Scientist: An exposed strand edge offers backbone hydrogen bonds, but a partner must also suit the charged and greasy side chains around it. How does a 64-residue minibinder manage that on a YfaP family protein from Spirosomataceae?

The target is MKTVKQKIGSISCLCLLCLAMACSKKTEPEPQLVGQPGNPRFNLQFTNEANVDMDLHVIDPKGNEIYYGRKSTSDGGQLDVDCKCSSCGQGPNENIFWPDGKGIKGTYKYWVEYFRYCGSNDAATSDFTLRIAVNEAVKATFKGTLSNSNDKSAVQTWTLQ

The starting binder is QQRQRELEIERELEEILERYKRQNHFPQQSQGQSENVFVEVARLQGYTLYFNPYTGQYPIIDDQ

Computed backbone of the complex, before any changes:
């Protein structure tokens, strides 16, 4: 999460729009995917992180699953950014990566899980963007919305040649 | 550079998707219904956009 309190207020496209704040987005700089780069890396960004705990799951070509309950494998896959409700020091992001030379060739399976609503018994909607990168070039993007605890996205596949 | 261009392509494909949705009403949508139905909507600059009208999920894939 970007430093937080920007000086937002100076300039909006709509300041007027209100006045408020800073809304005109500056020309978007190159966005950084939060977490370590990798070959490959799987990177999740999502919205509504104050209310929604969204988790990234990847099964490597050997069948080992990496997620919040198993954060690394002996082949080098690692979950290095994990956002949980009020514990999201690196913003609403999750990242699973293999260091250079450790990527396993073959087909990966991946999906996003709405693990739970962070309060009690309510549901809230979260939009997700998952990107797969190799040498920091995006090879696939997968987007959607989940609304209820225990919902999961479609399982996607991607092959590292 | 490359990341900036990747984001521009993504935005253009999303605008195409929004037009596609407006032209093709999907009056009934159930999360989890038919998670395997992805239709191709557009191709742009080496990427292909797919869309699942039942879940609203959409991949954008490098055609390589």
């Amino acid at each position: 999460m970007k430093t937080v309190k920007q000086k937002i207020g100076s300039i909006s496209c709509l300041c007027l729009l209100c006045l408020a704040m800073a809304c005109s987005k500056k020309t978007e700089p190159e966005p950084q995917l939060v977490g370590q780069p990798g070959n490959p890396r799987f990177n999740l960004q999502f919205t509504n992180e104050a209310n929604v705990d969204m988790d990234l799951h990847v099964i490597d070509p050997k069948g080992n699953e990496i997620y919040y309950g198993r954060k690394s494998t002996s082949d080098g896959g690692q979950l290095d950014v994990d956002c949980k409700c009020s514990s999201c020091g690196q913003g609403p992001n999750e990242n699973i990566f293999w260091p250079d030379g450790k990527g396993i060739k073959g087909t990966y399976k991946y999906w996003v899980e709405y693990f739970r609503y962070c309060g009690s018994n309510d549901a809230a909607t979260s939009d997700f963007t998952l990107r797969i990168a190799v040498n920091e070039a995006v090879k696939a993007t997968f987007k959607g919305t989940l609304s209820n605890s225990n919902d999961k996205s479609a399982v996607q596949t991607w092959t590292l040649q | 550079q490359q990341r900036q261009r990747e984001l521009e392509i993504e935005r253009e494909l999303e605008e195409i998707l929004e037009r596609y949705k407006r032209q093709n009403h999907f009056p009934q949508q159930s999360q989890g219904q038919s998670e395997n139905v992805f239709v191709e909507v557009a191709r742009l600059q080496g990427y292909t956009l797919y869309f699942n009208p039942y879940t609203g999920q959409y991949p954008i894939i490098d055609d390589q």

Colleague: The structures and binding effects here are all computed predictions, not experimental findings. The binder's third strand pairs with the backbone of target Lys139, Thr141 and Lys143, while its first helix presents glutamates to target Arg131 and Lys143. I mark target residues as such; all others are the binder's.

Scientist: The first trial is Gln1His/Leu7Tyr/Glu35Ile/Ile60Glu. Gln1 grazes target Glu30, helical Leu7 rests on target Pro31, loop residue Glu35 meets target Ala154, and Ile60 pairs with target Thr141. Briefly, what happens to binding?

Colleague: It is predicted to suffer badly. No reliable bound arrangement emerges, so contacts cannot tell us which mutation is responsible.

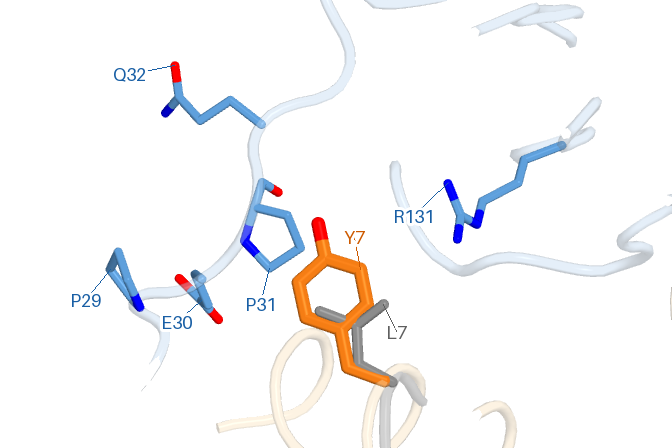
Leu7Tyr is overlaid on the earlier pose, with the old side chain gray, the new one orange, and target residues including Glu30, Pro31 and Arg131 blue. Dashes in these pictures mark polar contacts in a single prediction; the text goes by what most predictions agree on, which may be fewer bonds.

Scientist: Arg3Val/Gln4Val/Glu10Asp/Glu14Arg alters the helix. Arg3 forms a salt bridge with target Glu30, which Gln4 brushes; Glu10 bridges to target Arg131 and Lys143, and Glu14 to that same lysine. Does this outperform the start?

Colleague: No, it is predicted to underperform by far, with no dependable placement. Lost charge pairing is a plausible cause, though no mutation is isolated.

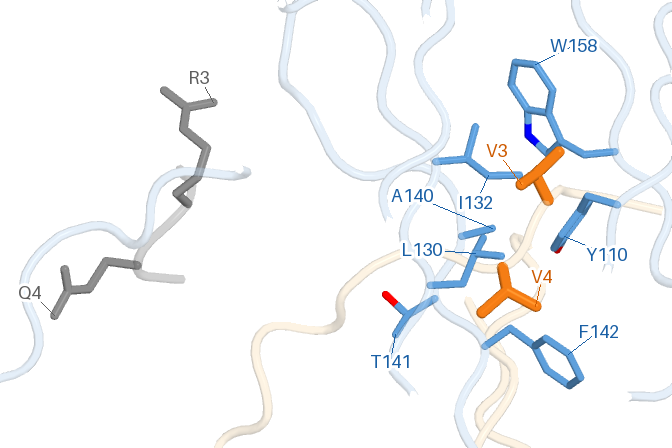
Arg3Val/Gln4Val is overlaid on the earlier pose, with target residues including Tyr110, Ala140 and Phe142.

Scientist: Evaluate Gln4Glu alone. The helix's Gln4 only skims target Thr27, Glu28 and Glu30.

Colleague: There is no discernible effect on predicted affinity, so the starting design stays. Glu4 lies near the like charge of target Glu30, apparently at little cost.

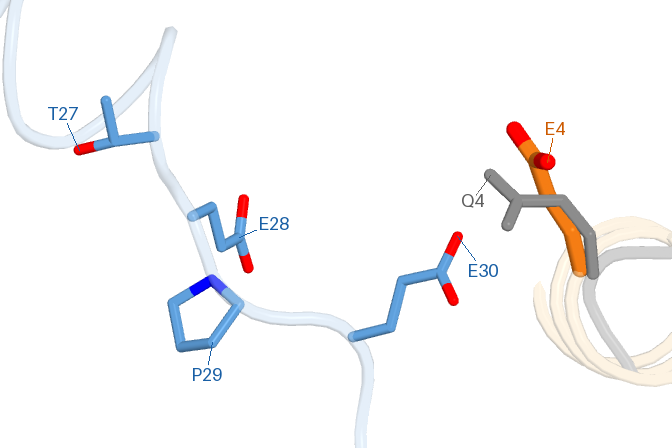
Gln4Glu is shown with target Thr27, Glu28, Pro29 and Glu30.

Scientist: Does Glu35Gln, in the loop resting against target Ala154, make the binder stick better?

Colleague: Yes, predicted binding improves, and this becomes the best design so far. Gln35 hydrogen-bonds to the backbone of target Lys152 and Ala154. An amide can donate hydrogen bonds to backbone carbonyls, which a carboxylate cannot, and that probably explains the gain.

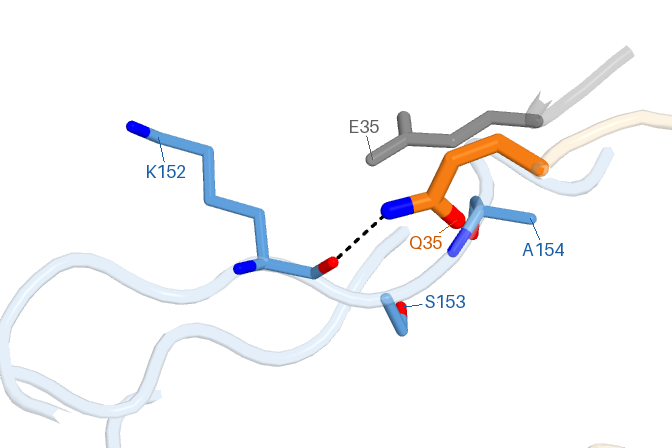
Glu35Gln is shown with target Lys152, Ser153 and Ala154.

Scientist: With Gln35 carried forward, Gln4 has no lasting target contact. Would Gln4Glu now outcompete the best design so far?

Colleague: Plausibly not; they look evenly matched in the predictions, and the mutation is not kept. Glu4 finds no steady partner either.

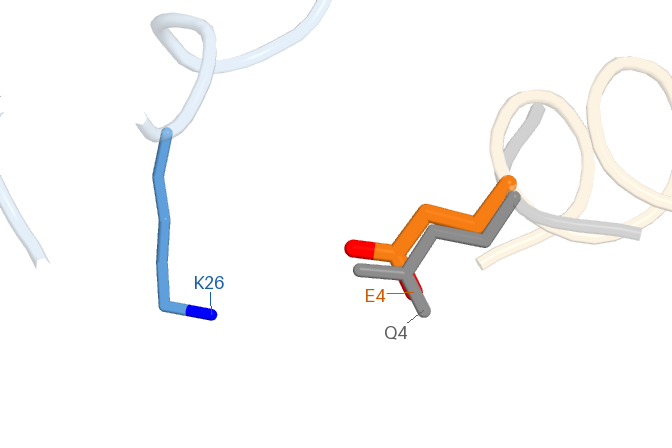
Gln4Glu is shown with target Lys26.

Scientist: Take Arg3Tyr/Glu14Tyr/Asn36Met/Gln57Gly. Arg3 leans on target Glu30, Glu14 pairs with target Lys143, and loop residue Asn36 grazes target Ala154. Gln57, in the third strand, touches target Phe142 and Ser153 and hydrogen-bonds to the backbone of target Ala154. Is affinity gained or lost?

Colleague: Much predicted affinity is lost, and no convincing complex forms. Glycine removes the Gln57 side chain and tends to destabilize strands, while Tyr14 cannot form a salt bridge. Either could contribute.

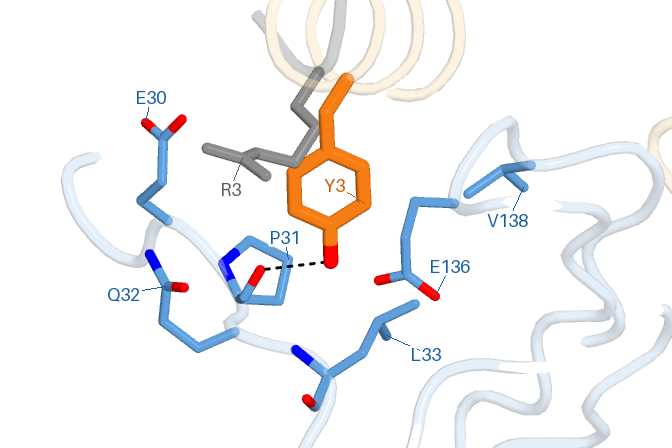
Arg3Tyr is shown with target residues including Glu30, Pro31 and Val138.

Scientist: In Glu10Lys/Arg11His/Glu14Arg/Tyr58Trp, both helix glutamates that meet target Lys143 change, along with Arg11, which has no regular partner. Tyr58 pairs with that lysine's backbone and lies against it. Briefly, the effect on binding?

Colleague: The prediction is severe impairment, without a trustworthy pose. Positive charges facing target Arg131 and Lys143 would probably be repelled, though the other mutations may matter too.

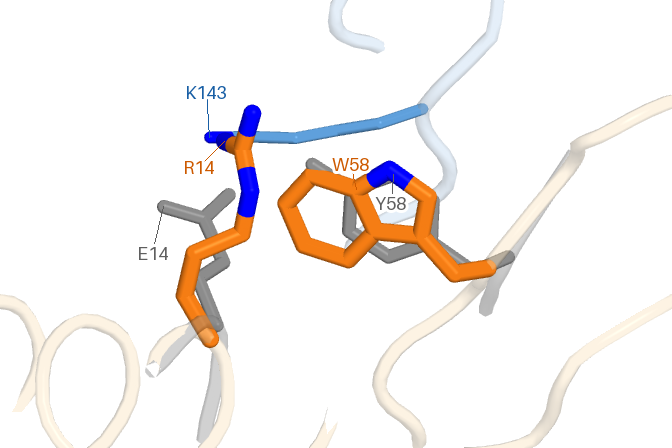
Tyr58Trp/Glu14Arg is overlaid on the earlier pose beside target Lys143.

Scientist: Glu10Ile changes only the helix residue bridging target Arg131 and Lys143. Does it outperform the best design so far?

Colleague: No, it underperforms in predicted binding. Ile10 merely brushes target Thr141, the Glu10 salt bridges vanish, and Glu6 and Tyr47 lose their hydrogen bonds to the backbone of target Val138. The carboxylate seems to help seat the neighboring interface as well.

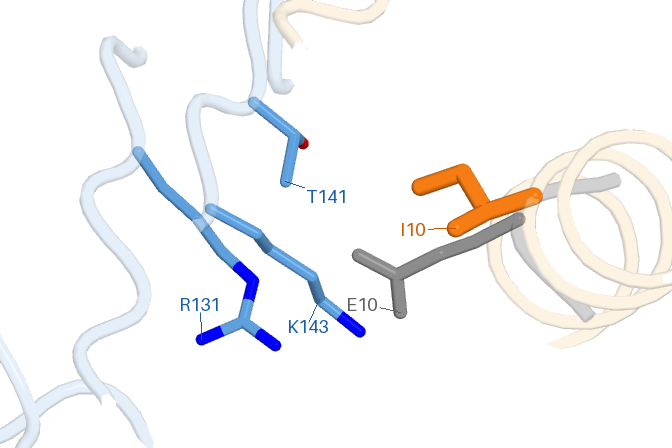
Glu10Ile is shown with target Arg131, Thr141 and Lys143.

Scientist: Evaluate Tyr58Arg, at the strand position that pairs with and lies along target Lys143.

Colleague: Predicted affinity drops sharply, and the binder has no reliable placement. Arginine could make the same backbone bonds, so the side chain probably matters: an aromatic ring can support lysine's hydrocarbon stem, whereas arginine brings a like charge.

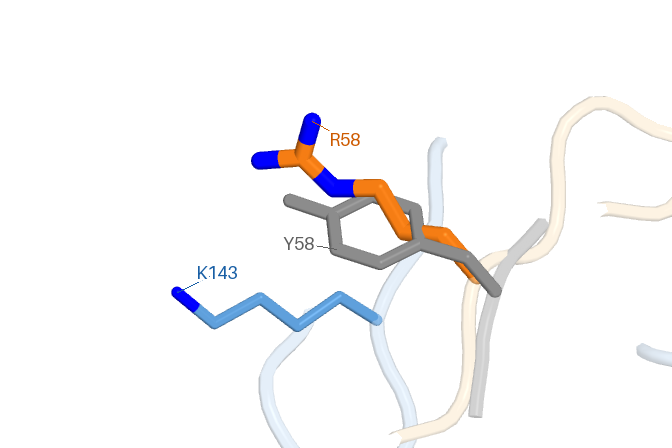
Tyr58Arg is overlaid on the earlier pose beside target Lys143.

Scientist: Consider Gln2Tyr/Glu14Asp/Phe38Trp/Gln57Leu. In the helix, Gln2 touches target Ala137 and Glu14 bridges to target Lys143. Loop residue Phe38 meets target Ala154, and Gln57 contacts target Phe142, Ser153 and Ala154. Does the binder stick better?

Colleague: No, predicted binding is far worse, with no settled arrangement. Aspartate has less reach, tryptophan needs more room, and leucine lacks a hydrogen-bonding side chain, but these possible causes cannot be separated.

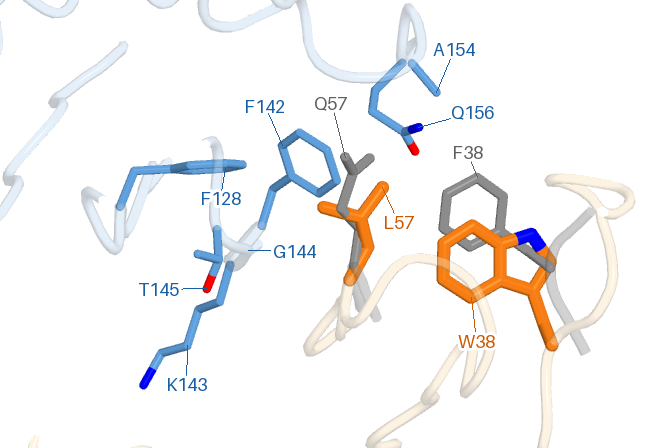
Gln57Leu/Phe38Trp is shown with target residues including Phe142, Ala154 and Gln156.

Scientist: Asp62Lys reverses a third-strand charge. Asp62 has backbone pairing, packing and a salt bridge with target Lys139. Would the variant outcompete the best design so far?

Colleague: Plausibly not; the two are predicted to be evenly matched, so Asp62 stays. Lys62 keeps the backbone pairing and packing, suggesting that this salt bridge is dispensable.

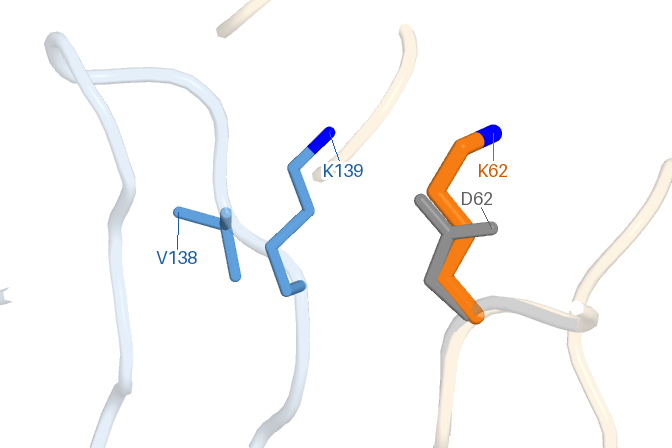
Asp62Lys is shown with target Val138 and Lys139.

Scientist: Gln23Glu/Gln28Pro/Ala42Ser/Asp62Ser changes that same partner of target Lys139, plus helix, loop and first-strand residues without stable target contacts. Does it gain or lose affinity?

Colleague: Neither; modelled affinity is conserved, and the set is not adopted. Ser62 retains the pairing and packing, and the other three still make no lasting contact. Glu10 loses its bridge to target Lys143 but touches target Thr141, while Phe38 reaches target Gln156, perhaps compensating.

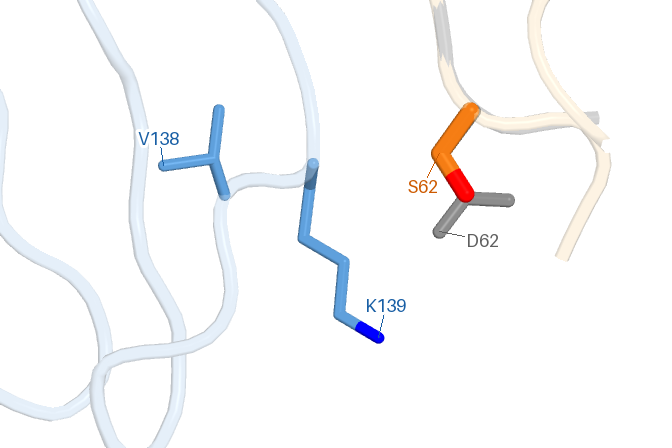
Asp62Ser is shown with target Val138 and Lys139.

Scientist: Now Glu14Arg/Gln35Glu/Asn36Val/Tyr47Glu. Glu14 bridges to target Lys143, Gln35 bonds to target Lys152 and Ala154, Asn36 skims that alanine, and second-strand Tyr47 bonds to the backbone of target Val138. Briefly, what of binding?

Colleague: It is heavily impaired in the prediction, leaving no credible pose. Undoing the helpful amide at 35 and placing arginine near target Lys143 are both suspects.

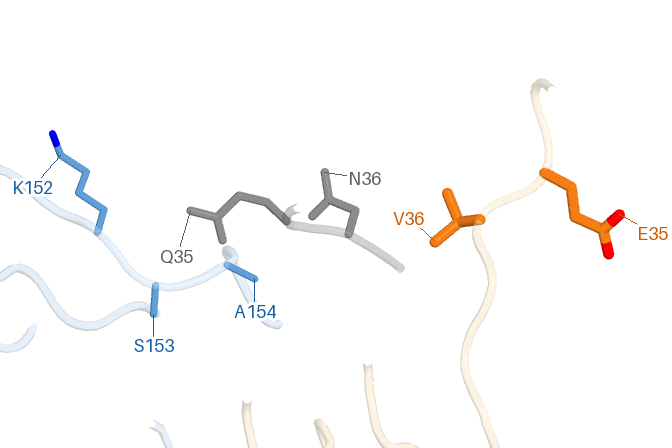
Gln35Glu/Asn36Val is overlaid on the earlier pose with target Lys152, Ser153 and Ala154.

Scientist: Glu14Val/Tyr58Trp/Ile60Tyr/Asp62Tyr replaces a salt-bridge partner of target Lys143 and the strand residues paired with target Lys143, Thr141 and Lys139. Does it outperform the best design so far?

Colleague: No, its computed binding falls far short, and its placement is uncertain. Larger rings may crowd the paired strands, or losing the Glu14 charge may be the trouble.

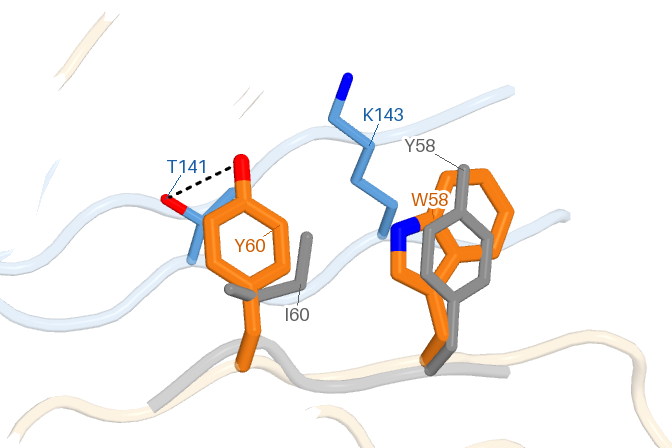
Ile60Tyr/Tyr58Trp is shown with target Thr141 and Lys143.

Scientist: Evaluate Gln4Glu/Ser30Asp/Val39Pro/Pro59Leu. Pro59, in the third strand, sits against target Phe142; helical Gln4 and loop residues Ser30 and Val39 have no persistent target contacts.

Colleague: Predicted affinity increases, making this the best design so far. Leu59 contacts target Phe142 and Gln156, and Glu4 makes a hydrogen bond through its backbone to target Glu30. Meanwhile, Tyr47 loses its bond to target Val138, and Arg3 approaches the like charge of target Arg131. Leucine suits a strand better than proline and reaches farther, so it is a plausible contributor, particularly as Gln4Glu alone is neutral. Still, no trial isolates it, and all four mutations carry forward.

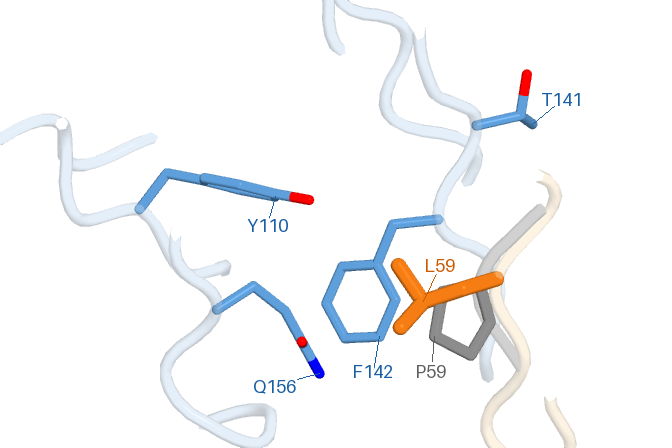
Pro59Leu is shown with target Tyr110, Thr141, Phe142 and Gln156.

Scientist: Tyr47, in the second strand, now only grazes target Val138. Does Tyr47Phe make the binder stick better?

Colleague: No, predicted binding stays roughly where it is, and tyrosine remains. Phe47 makes the same glancing contact; with its hydrogen bond already gone, the hydroxyl probably adds little.

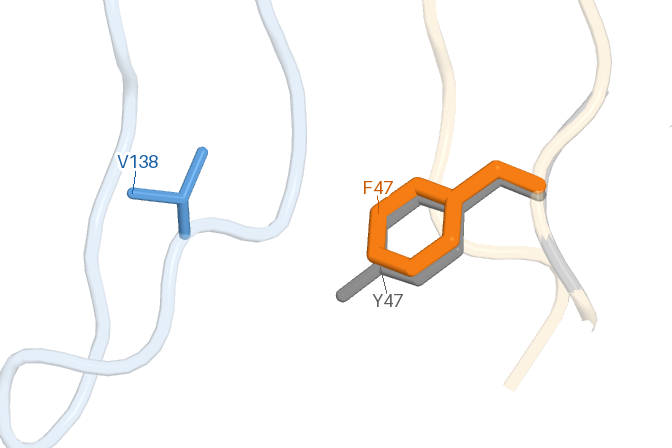
Tyr47Phe is shown with target Val138.

Scientist: Which design is best overall?

Colleague: The one carrying Gln4Glu/Ser30Asp/Glu35Gln/Val39Pro/Pro59Leu, which has a confidently modelled interface and is predicted to bind better than the start. Its sequence is QQRERELEIERELEEILERYKRQNHFPQQDQGQSQNVFPEVARLQGYTLYFNPYTGQYLIIDDQ

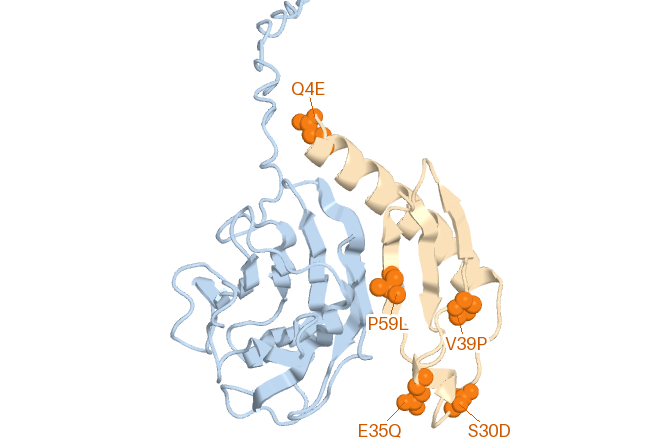
The whole final complex shows the target in pale blue and the binder in pale orange, with side chains that differ from the start as orange spheres.

Scientist: So what does this target want from a binder?

Colleague: The predictions favor a strand whose positions 58, 60 and 62 pair with target Lys143, Thr141 and Lys139. Tyrosine suits 58, while 62 accepts aspartate, lysine or serine. Beside that pairing, Phe38, Gln57 and Leu59 cover target Phe142, with Gln57 also bonding to the backbone of target Ala154. Glutamine is favored over glutamate at 35, although its hydrogen bonds are not among the final design's main contacts.

On the helix, they favor acidic side chains facing target Arg131 and Lys143. The evidence is direct for Glu10 and only suggestive for Glu14, which never changes alone. They argue against a hydrophobic replacement such as isoleucine at 10 and against arginine at 58, and, less certainly, against positive charges at 10 or 14 and changing several interface residues at once.